Designing a nanobody against an ABM domain-containing protein

How can a nanobody grip a surface where oily side chains and exposed backbone lie between lysines and aspartates? It must cover the nonpolar parts without stranding charged groups away from water. That is the problem posed by this site on an ABM domain-containing protein from Hyphomicrobiales. Every structure and binding effect described here is a computed prediction, not a measurement.

Target sequence: MQSKVIELVSFSLKPSADPGAFLSDNAAVEAFCRGQEGFVSRRLSRDDNGGWVDCVEWESMEAAQAAAKAIGKAEGVGPWLAAIDMDGLAMRHLTVQAAL

Starting nanobody: QVQLVESGGGLVQAGGSLRLSCAASGFDDEIYLEYWYRQAPGKEREWVAAIFDGFDRTEYADSVKGRFTISRDNAKNTVYLQMNSLKPEDTAVYYCYVWSGGPYWGQGTQVTVSA

Modelled complex:
């Protein structure tokens, strides 16, 4: 059985971006994730300082990596991606070692 | 081995033009998310332009709209930034950035705009 993977992405939005519009545009990313093979769950969170974390669970490393490459052409996600400042964006793929 | 190599920077008078290139090599898949950033002395790096090939879409920072154009030559796997009507405020190191399953940065090319 393949180990599950956590994809942890941290980022800020561009200064010109509206966080409310970003959350509204997120519906397209939800649709993308649900259509991806191996998707398990997702939590998009923010802190008090304008930091965001997108935490996604995948059934496998292969699923996580495929999704990370495919999102750039996913229908409807353009506005959501356009709001993100890629400077300072960090992504980690973490193999789950223990879960409840 | 993945590489991004920027070129085309230099010294130009205000009002002039430059075209920057970013040649990508070693990527396993097509590149769909490509960006230009810049960093002026003593400032944080800031976004300039983006091209989303998968969406046939371009985006620009307000400070460069109407003056800069991002484009891509898929055959050469190269993205361009055409910079027209340059101002001294455009002086910066310009960085190419691509997203391909993760973040990749180039080393940067210097643009200096004299008054």
């Amino acid at each position: 059985m393949q180990s599950k993977v956590i994809e942890l992405v941290s980022f800020s939005l561009k200064p010109s971006a509206d966080p409310g519009a970003f959350l509204s545009d997120n519906a397209a990313v939800e649709a993308f994730c649900r259509g991806q093979e191996g998707f398990v769950s997702r939590r998009l969170s923010r802190d008090d300082n304008g930091g965001w974390v997108d935490c996604v669970e995948w059934e496998s490393m292969e699923a996580a990596q495929a999704a990370a490459k495919a999102i750039g052409k996913a229908e409807g996600v353009g506005p959501w991606l356009a709001a993100i400042d890629m400077d300072g964006l960090a992504m980690r793929h973490l193999t789950v070692q223990a879960a409840l | 081995q993945v590489q991004l190599v920027e070129s085309g920077g230099g010294l130009v008078q205000a009002g002039g033009s430059l075209r920057l290139s970013c040649a990508a090599s070693g990527f396993d898949d097509e590149i769909y998310l490509e960006y230009w950033y810049r960093q002026a002395p003593g400032k944080e790096r800031e976004w300039v332009a983006a091209i989303f090939d998968g969406f046939d879409r371009t985006e620009y920072a307000d400070s460069v709209k109407g003056r800069f154009t991002i484009s891509r030559d898929n055959a050469k796997n190269t993205v361009y930034l055409q910079m027209n009507s340059l101002k001294p405020e455009d002086t910066a190191v310009y960085y190419c950035y691509v997203w391909s399953g993760g973040p990749y940065w180039g080393q940067g090319t210097q643009v200096t705009v004299s008054a």

Numbering runs sequentially along each chain and follows no antibody scheme. Lys14 and residues numbered 65 to 91 below belong to the target; all others belong to the binder. The site combines a helical region from Ala68 to Ala82, loop residues Lys14 and Asp85 to Leu89, and Met91 on a strand. Each mutant is built from and compared with the current lead, initially the starting nanobody.

1. How would you rate L33R, G54R and G102R together? Very harmful to binding, most likely, and they are dropped. In CDR1, Leu33 rests against target Gly72 and Leu81, while Gly54 in CDR2 has no lasting contact and Gly102 in CDR3 grazes Met91. The mutant has no reliable docked position. A charge in place of Leu33 may be costly, but no edit is isolated.

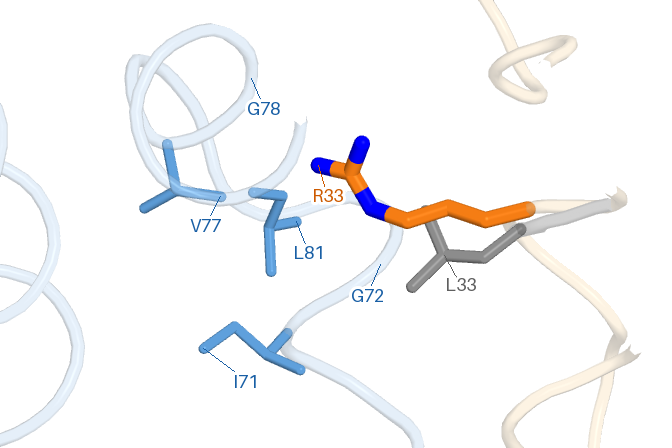
L33R is overlaid on the earlier pose near Gly72 and Leu81, with the old side chain gray, the new one orange and target residues blue. Only one of the repeated predictions is pictured each time, with dashes for its possible hydrogen bonds; the description keeps to bonds found in a majority of the models.

2. Would you expect Y32E to destabilise the complex? Yes, it is likely destabilised, so the lead stays. Tyr32 in CDR1 covers target Gly72 and Lys73, whereas glutamate reaches only Lys73. Glycine leaves a flat patch of helix that probably suits a ring. New contacts from Tyr35 to Leu81 and Phe52 to Pro79 do not compensate.

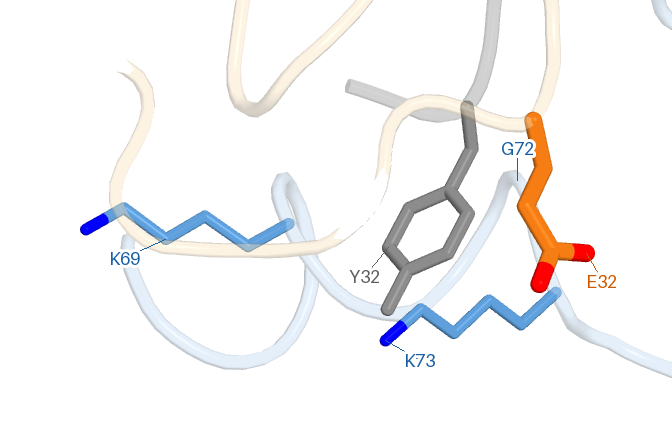
Y32E is shown with target Lys69, Gly72 and Lys73.

3. Does the F52Q, G54S, G102S mutant outperform the current lead? No, predicted binding is on par, and it is not kept. In CDR2, Gln52 trades phenylalanine's contact with target Ala82 for a hydrogen bond to the Gly78 backbone. Ser54 reaches Lys73, Ser102 still grazes Met91, and Trp99 gains Met86. Gains and losses may cancel.

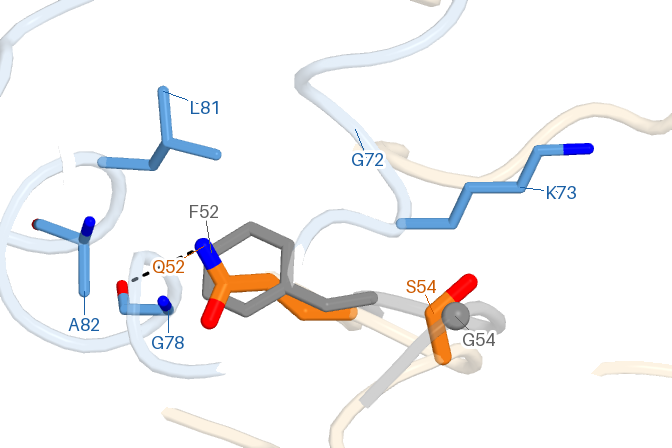
F52Q and G54S are shown with target Lys73, Gly78 and Ala82.

4. How would you rate D53T? Beneficial, most likely, and this mutant becomes the current lead. Neither residue at this CDR2 position holds a steady contact with the target, although Trp99 gains one with Met86. Direct contacts do not explain the result; removing a charge or reshaping the loop might.

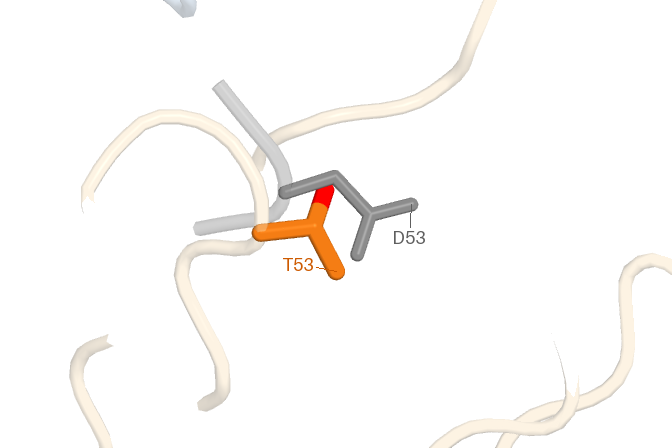
D53T is shown with no target residue close enough to draw.

5. Would you expect F52I to destabilise the complex? Yes, the predicted loss is large, and the edit is dropped. Isoleucine keeps target Ala82 and adds Gly78, but nearby Phe55 loses Gly72, Lys73 and Val77. Unlike phenylalanine or glutamine, isoleucine branches next to the backbone, which may disturb how CDR2 sits.

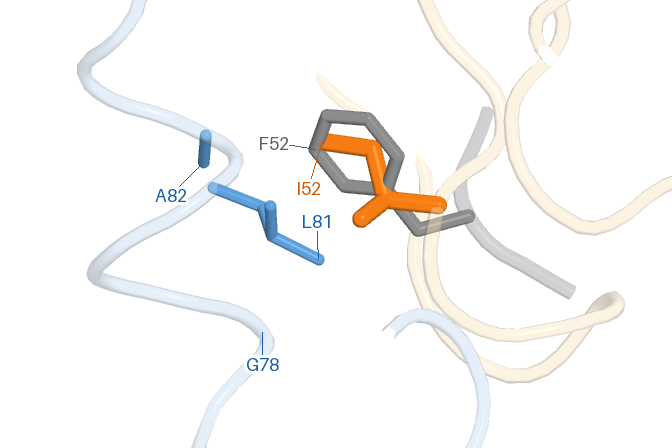
F52I is shown with target Gly78, Leu81 and Ala82.

6. Does the E30D, F55G, W99F mutant outperform the current lead? Yes, it is predicted to bind better, and all three edits carry forward. Position 30 in CDR1 stays free of the target, while Gly55 gives up broad contact between Gly72 and Leu81. In CDR3, Phe99 keeps Leu89 and Met91 but loses Met86 and tryptophan's hydrogen bond to the Ala68 backbone. Gly101 now bonds to Ala68 backbone to backbone, and Phe52 gains Gly78. Smaller residues may let the loops settle, though the credit cannot be divided.

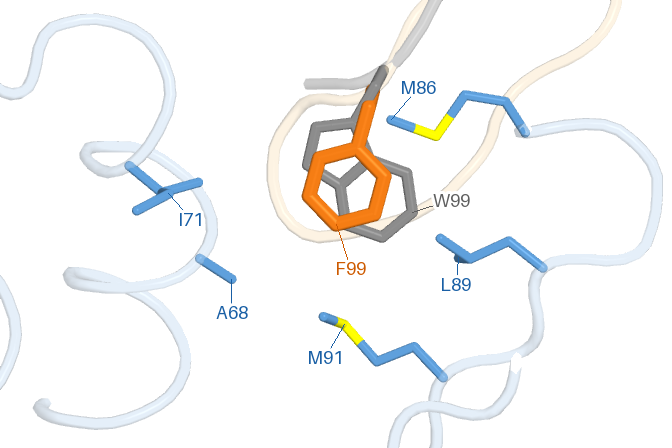
W99F is shown with target Ala68, Met86, Leu89 and Met91.

7. How would you rate R57L? Very harmful to binding, most likely, so Arg57 stays. This CDR2 arginine lies along target Gly78 and Pro79, whereas leucine meets Leu81 in a different binding pose. Arginine has no salt bridge to the target, so its reach and flat tip may be what matter.

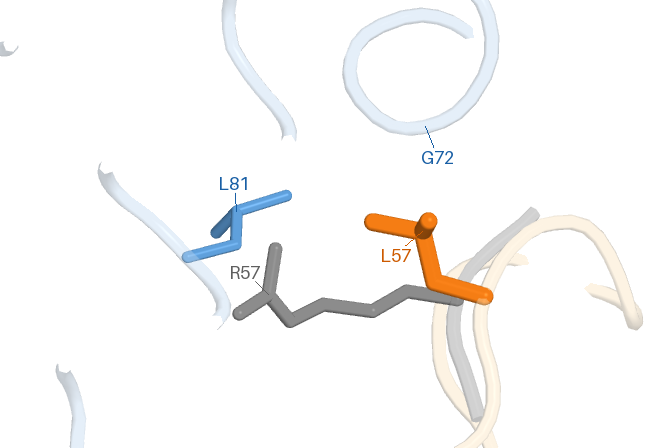
R57L is shown with target Gly72 and Leu81, the old binder overlaid on the new pose.

8. Would you expect Y35L to destabilise the complex? Yes, severely in the prediction, and it is dropped. Both side chains at this CDR1 position touch target Met86, but Leu33 now loses Gly72 and Leu81. The tyrosine ring probably supports the neighbouring contacts as well as making its own.

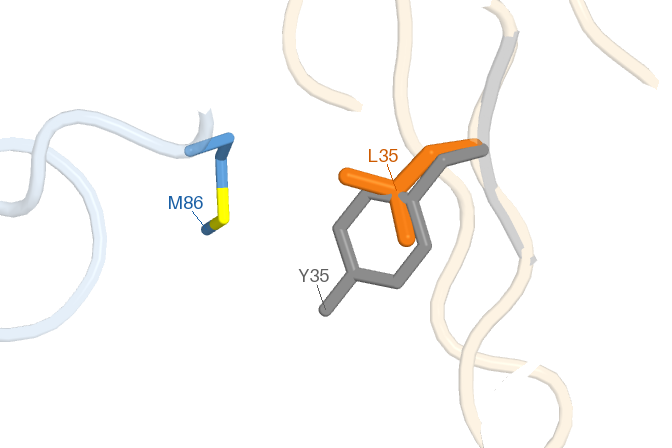
Y35L is shown with target Met86, the old binder overlaid on the new pose.

9. Does the L33Q, R57S, P103N mutant outperform the current lead? No, it is predicted to bind far worse and is discarded. Gln33 keeps leucine's contacts and hydrogen-bonds to the target's Gly72 backbone, Asn103 in CDR3 bonds to the Leu89 backbone, and Phe99 gains Met86. Ser57, however, loses Pro79 and only brushes Gly78. New hydrogen bonds must repay the cost of shedding water, and these may not offset losing arginine.

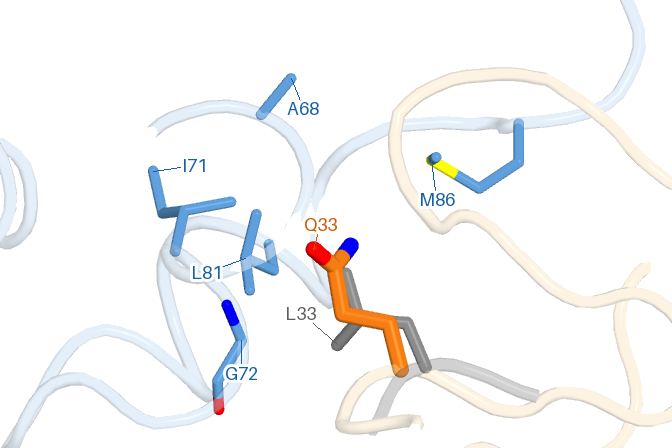
L33Q is shown with target Gly72 and Leu81.

10. How would you rate G101Y? Very harmful to binding, most likely, and it is not kept. Tyrosine touches target Gln65 and Lys69 and hydrogen-bonds to the latter, while Asp29 also settles against Lys69. But glycine's backbone bond to Ala68 disappears. That close approach of CDR3 may require glycine's small size or flexibility.

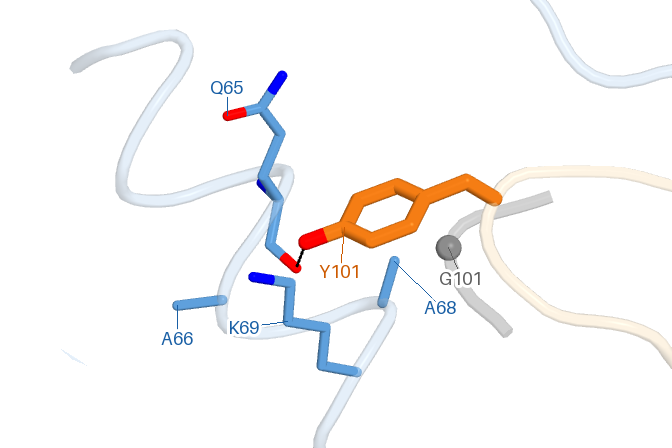
G101Y is shown with target Gln65, Ala68 and Lys69.

11. Would you expect R57T, S100M and P103G to destabilise the complex? Yes, the predicted loss is large, so the lead stands. Thr57 lets go of target Gly78 and Pro79, and Gly103 loses a faint contact with Leu89. Met100 in CDR3 leans on Lys69, whose salt bridge with Asp29 breaks. Losing Arg57 is again a plausible cause, though it is not isolated here.

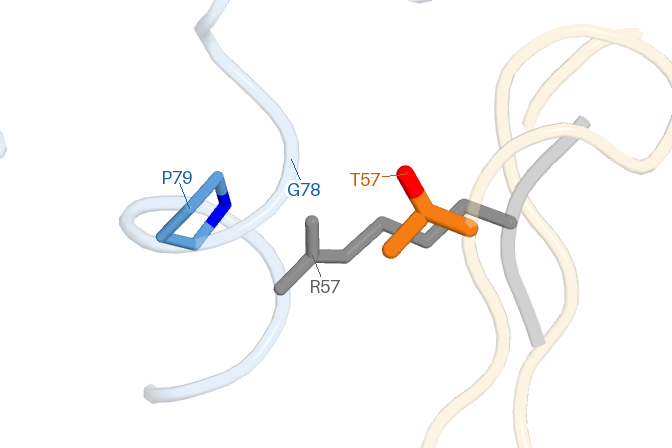
R57T is shown with target Gly78 and Pro79.

12. Does Y32P outperform the current lead? No, its predicted binding is far worse, and it is dropped. Proline still touches target Gly72 and Lys73, but Asp29 loses its salt bridge to Lys69, and both Phe52 and Arg57 lose Gly78. Proline's constrained backbone may distort CDR1 and shift its neighbours.

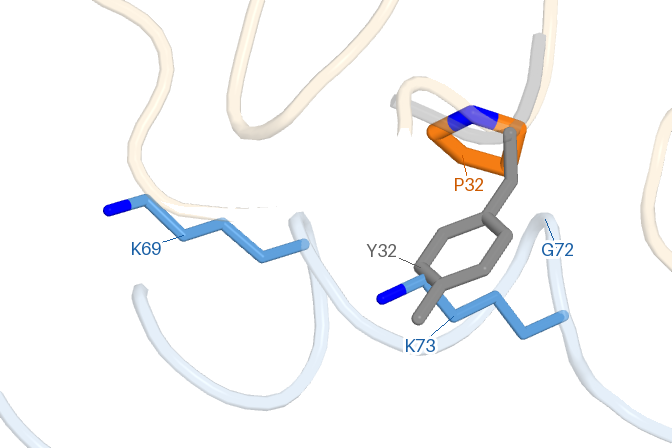
Y32P is shown with target Lys69, Gly72 and Lys73.

13. How would you rate E59P, Y97W and F99Y together? Very harmful to binding, most likely, and none is kept. In the lead, Glu59 of CDR2 touches target Ala82, Tyr97 of CDR3 meets Met86, and Phe99 covers Leu89 and Met91. The mutant cannot be placed reliably. Larger rings may crowd this nonpolar patch, or proline may strain the backbone.

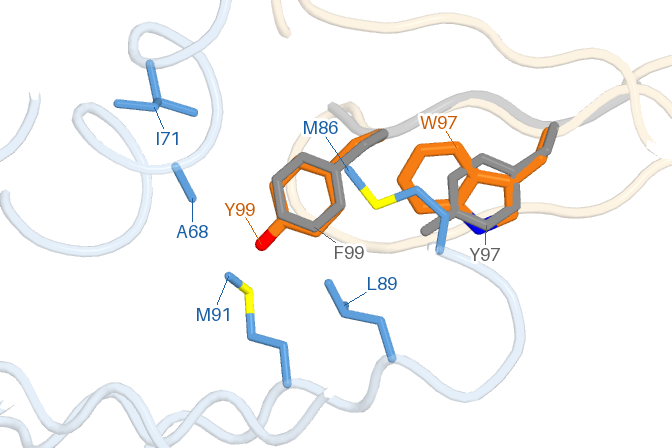
F99Y and Y97W are overlaid on the earlier pose near target Met86, Leu89 and Met91.

14. Would you expect D28S to destabilise the complex? No, stability likely stays about the same, and the lead is unchanged. Asp28 in CDR1 only skims target Lys69, while serine hydrogen-bonds to it. Exchanging a charge for a hydroxyl seems to be an even trade here.

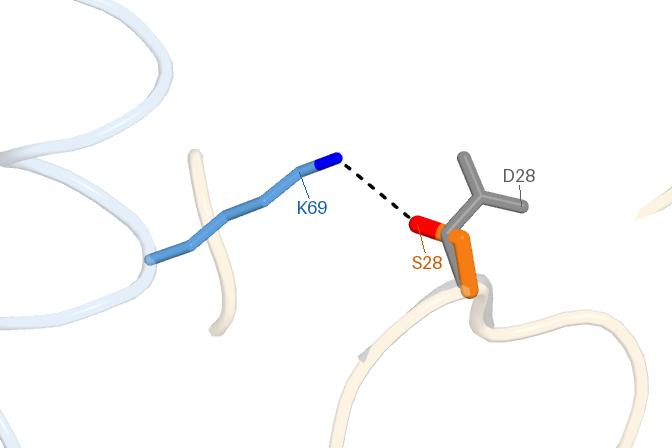
D28S is shown with target Lys69.

15. Does Y32L outperform the current lead? No, it is predicted to bind less well, so Tyr32 stays. Leucine touches the same target residues, Gly72 and Lys73, so contacts alone do not explain the loss. Alongside the glutamate and proline results, it suggests that a flat ring fits this helix best.

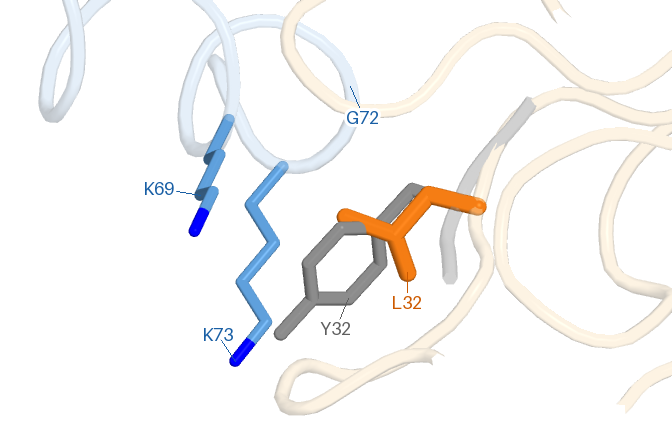
Y32L is shown with target Lys69, Gly72 and Lys73.

16. How would you rate D30E, T53D and F99W together? Very harmful to binding, most likely, and these reversions are dropped. Glu30 makes no steady contact, and Asp53 loses the contact with target Lys73 that threonine has in this lead. Trp99 regains its bond to Ala68 as Gly101 loses its own, suggesting that they compete. Arg57 also loses Gly78, and Glu59 loses Ala82. This mutant is the starting design plus F55G, so that edit alone cannot deliver the lead's predicted binding.

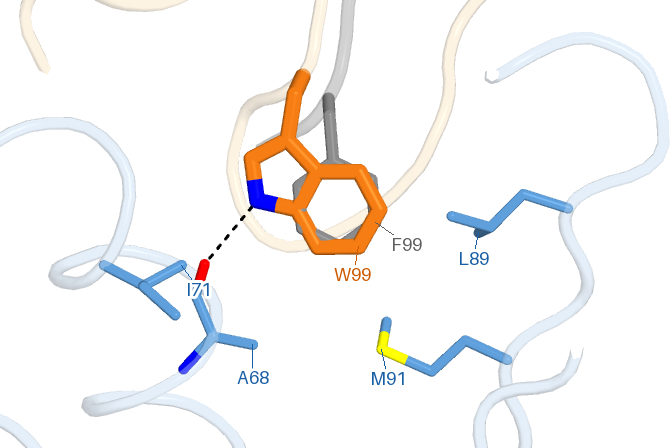
F99W is shown with target Ala68, Leu89 and Met91.

17. Would you expect G102K to destabilise the complex? No, stability is likely about the same, and the edit is not adopted. A faint contact with target Met91 goes, and Phe99 gains Met86. The lysine probably points into solvent, which suggests that G102R is not the main problem in the first mutant.

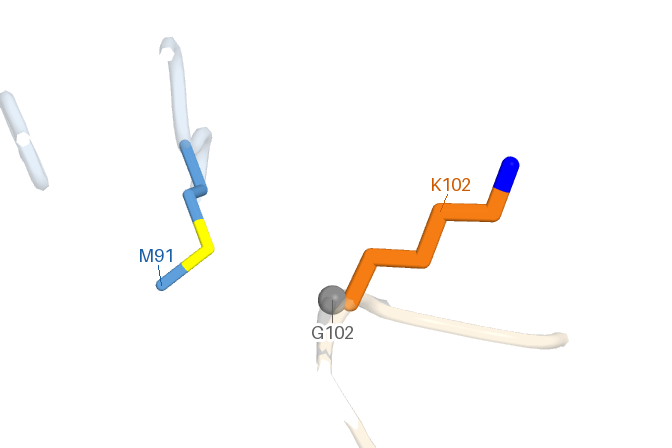
G102K is shown with target Met91.

18. Does the D30E, L33N, T53V mutant outperform the current lead? No, it is predicted to bind far worse and is discarded. Asn33 hydrogen-bonds to the target's Gly72 backbone but loses Leu81. Val53 spreads from Lys73 to Ala74 and Glu75, and Glu30 and Asp28 engage Lys73. Meanwhile Tyr35 moves from Met86 to Ala82, framework Tyr37 loses its hydrogen bond to Asp85, and Asp29 loses its bridge to Lys69. The binder seems to gain helix contacts at the expense of its hold on the target's loop.

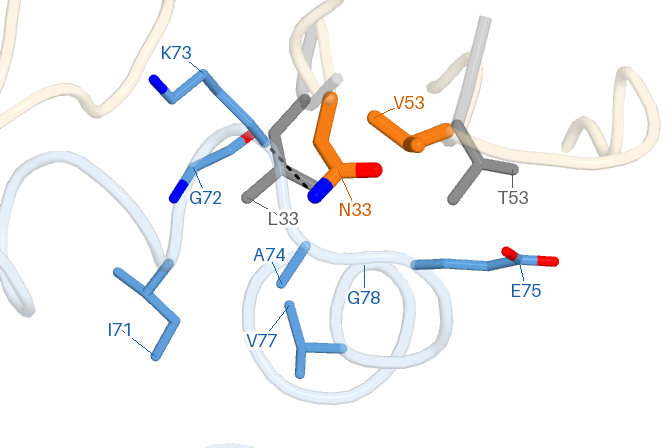
L33N and T53V are shown with target Gly72, Lys73, Ala74 and Glu75, the old binder overlaid on the new pose.

19. How would you rate G55D, T58I and S100Y together? Beneficial, most likely, and this mutant becomes the current lead. In CDR2, Asp55 brushes target Gly78 and Pro79, while position 58 stays clear of the target. Tyr100 lies against Lys69, which serine only grazes. A ring suits lysine's hydrocarbon stem and may outweigh the lost Asp29 salt bridge and Glu59 contact with Ala82, but no edit is tested alone.

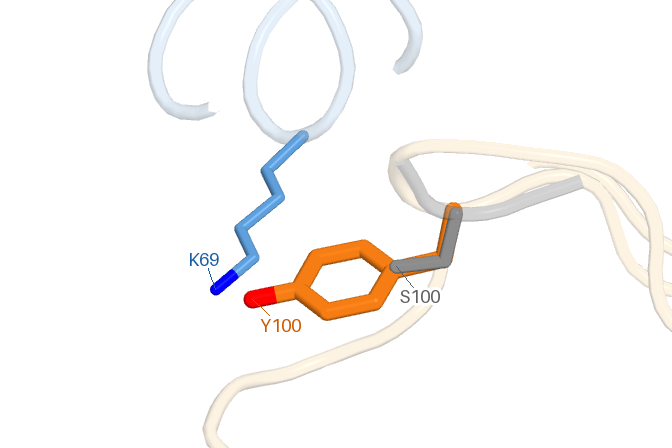
S100Y is shown with target Lys69.

This last mutant is the best overall. It carries E30D, D53T, F55D, T58I, W99F and S100Y, has a confidently modelled interface, and is predicted to bind far better than the start.

Final nanobody: QVQLVESGGGLVQAGGSLRLSCAASGFDDDIYLEYWYRQAPGKEREWVAAIFTGDDRIEYADSVKGRFTISRDNAKNTVYLQMNSLKPEDTAVYYCYVFYGGPYWGQGTQVTVSA

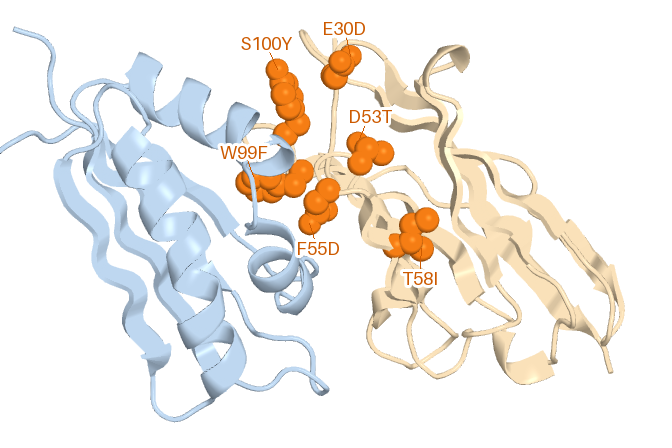
The final complex is shown with the target pale blue, the binder pale orange and side chains that differ from the start as orange spheres.

Along the target's helices, the predictions favor a ring at binder position 32 over Gly72 and Lys73, and a long arginine at 57 along Gly78 and Pro79. Phe52 covers Gly78, Leu81 and Ala82, with threonine preferred to aspartate beside it at 53. Nonpolar Leu33 against Leu81 also appears favored, though it is never changed alone. Gly101 allows a backbone bond to Ala68, while Tyr100 and a salt bridge from Asp28 engage Lys69.

On the target's loop and strand, the modelled interface relies on aromatics: Tyr35 and Tyr97 at Met86, and Phe99 at Leu89 and Met91. The framework, never edited here, adds Tyr37 hydrogen bonds from Asp85 to Asp87, an Arg45 salt bridge and Trp105 contact at Asp87, and Trp47 against Lys14.

Positions 28 and 102 tolerate some change. The predictions argue against giving up the rings at 32 and 35, placing isoleucine at 52, shortening 57 or adding bulk at 101, even when the replacement brings new contacts.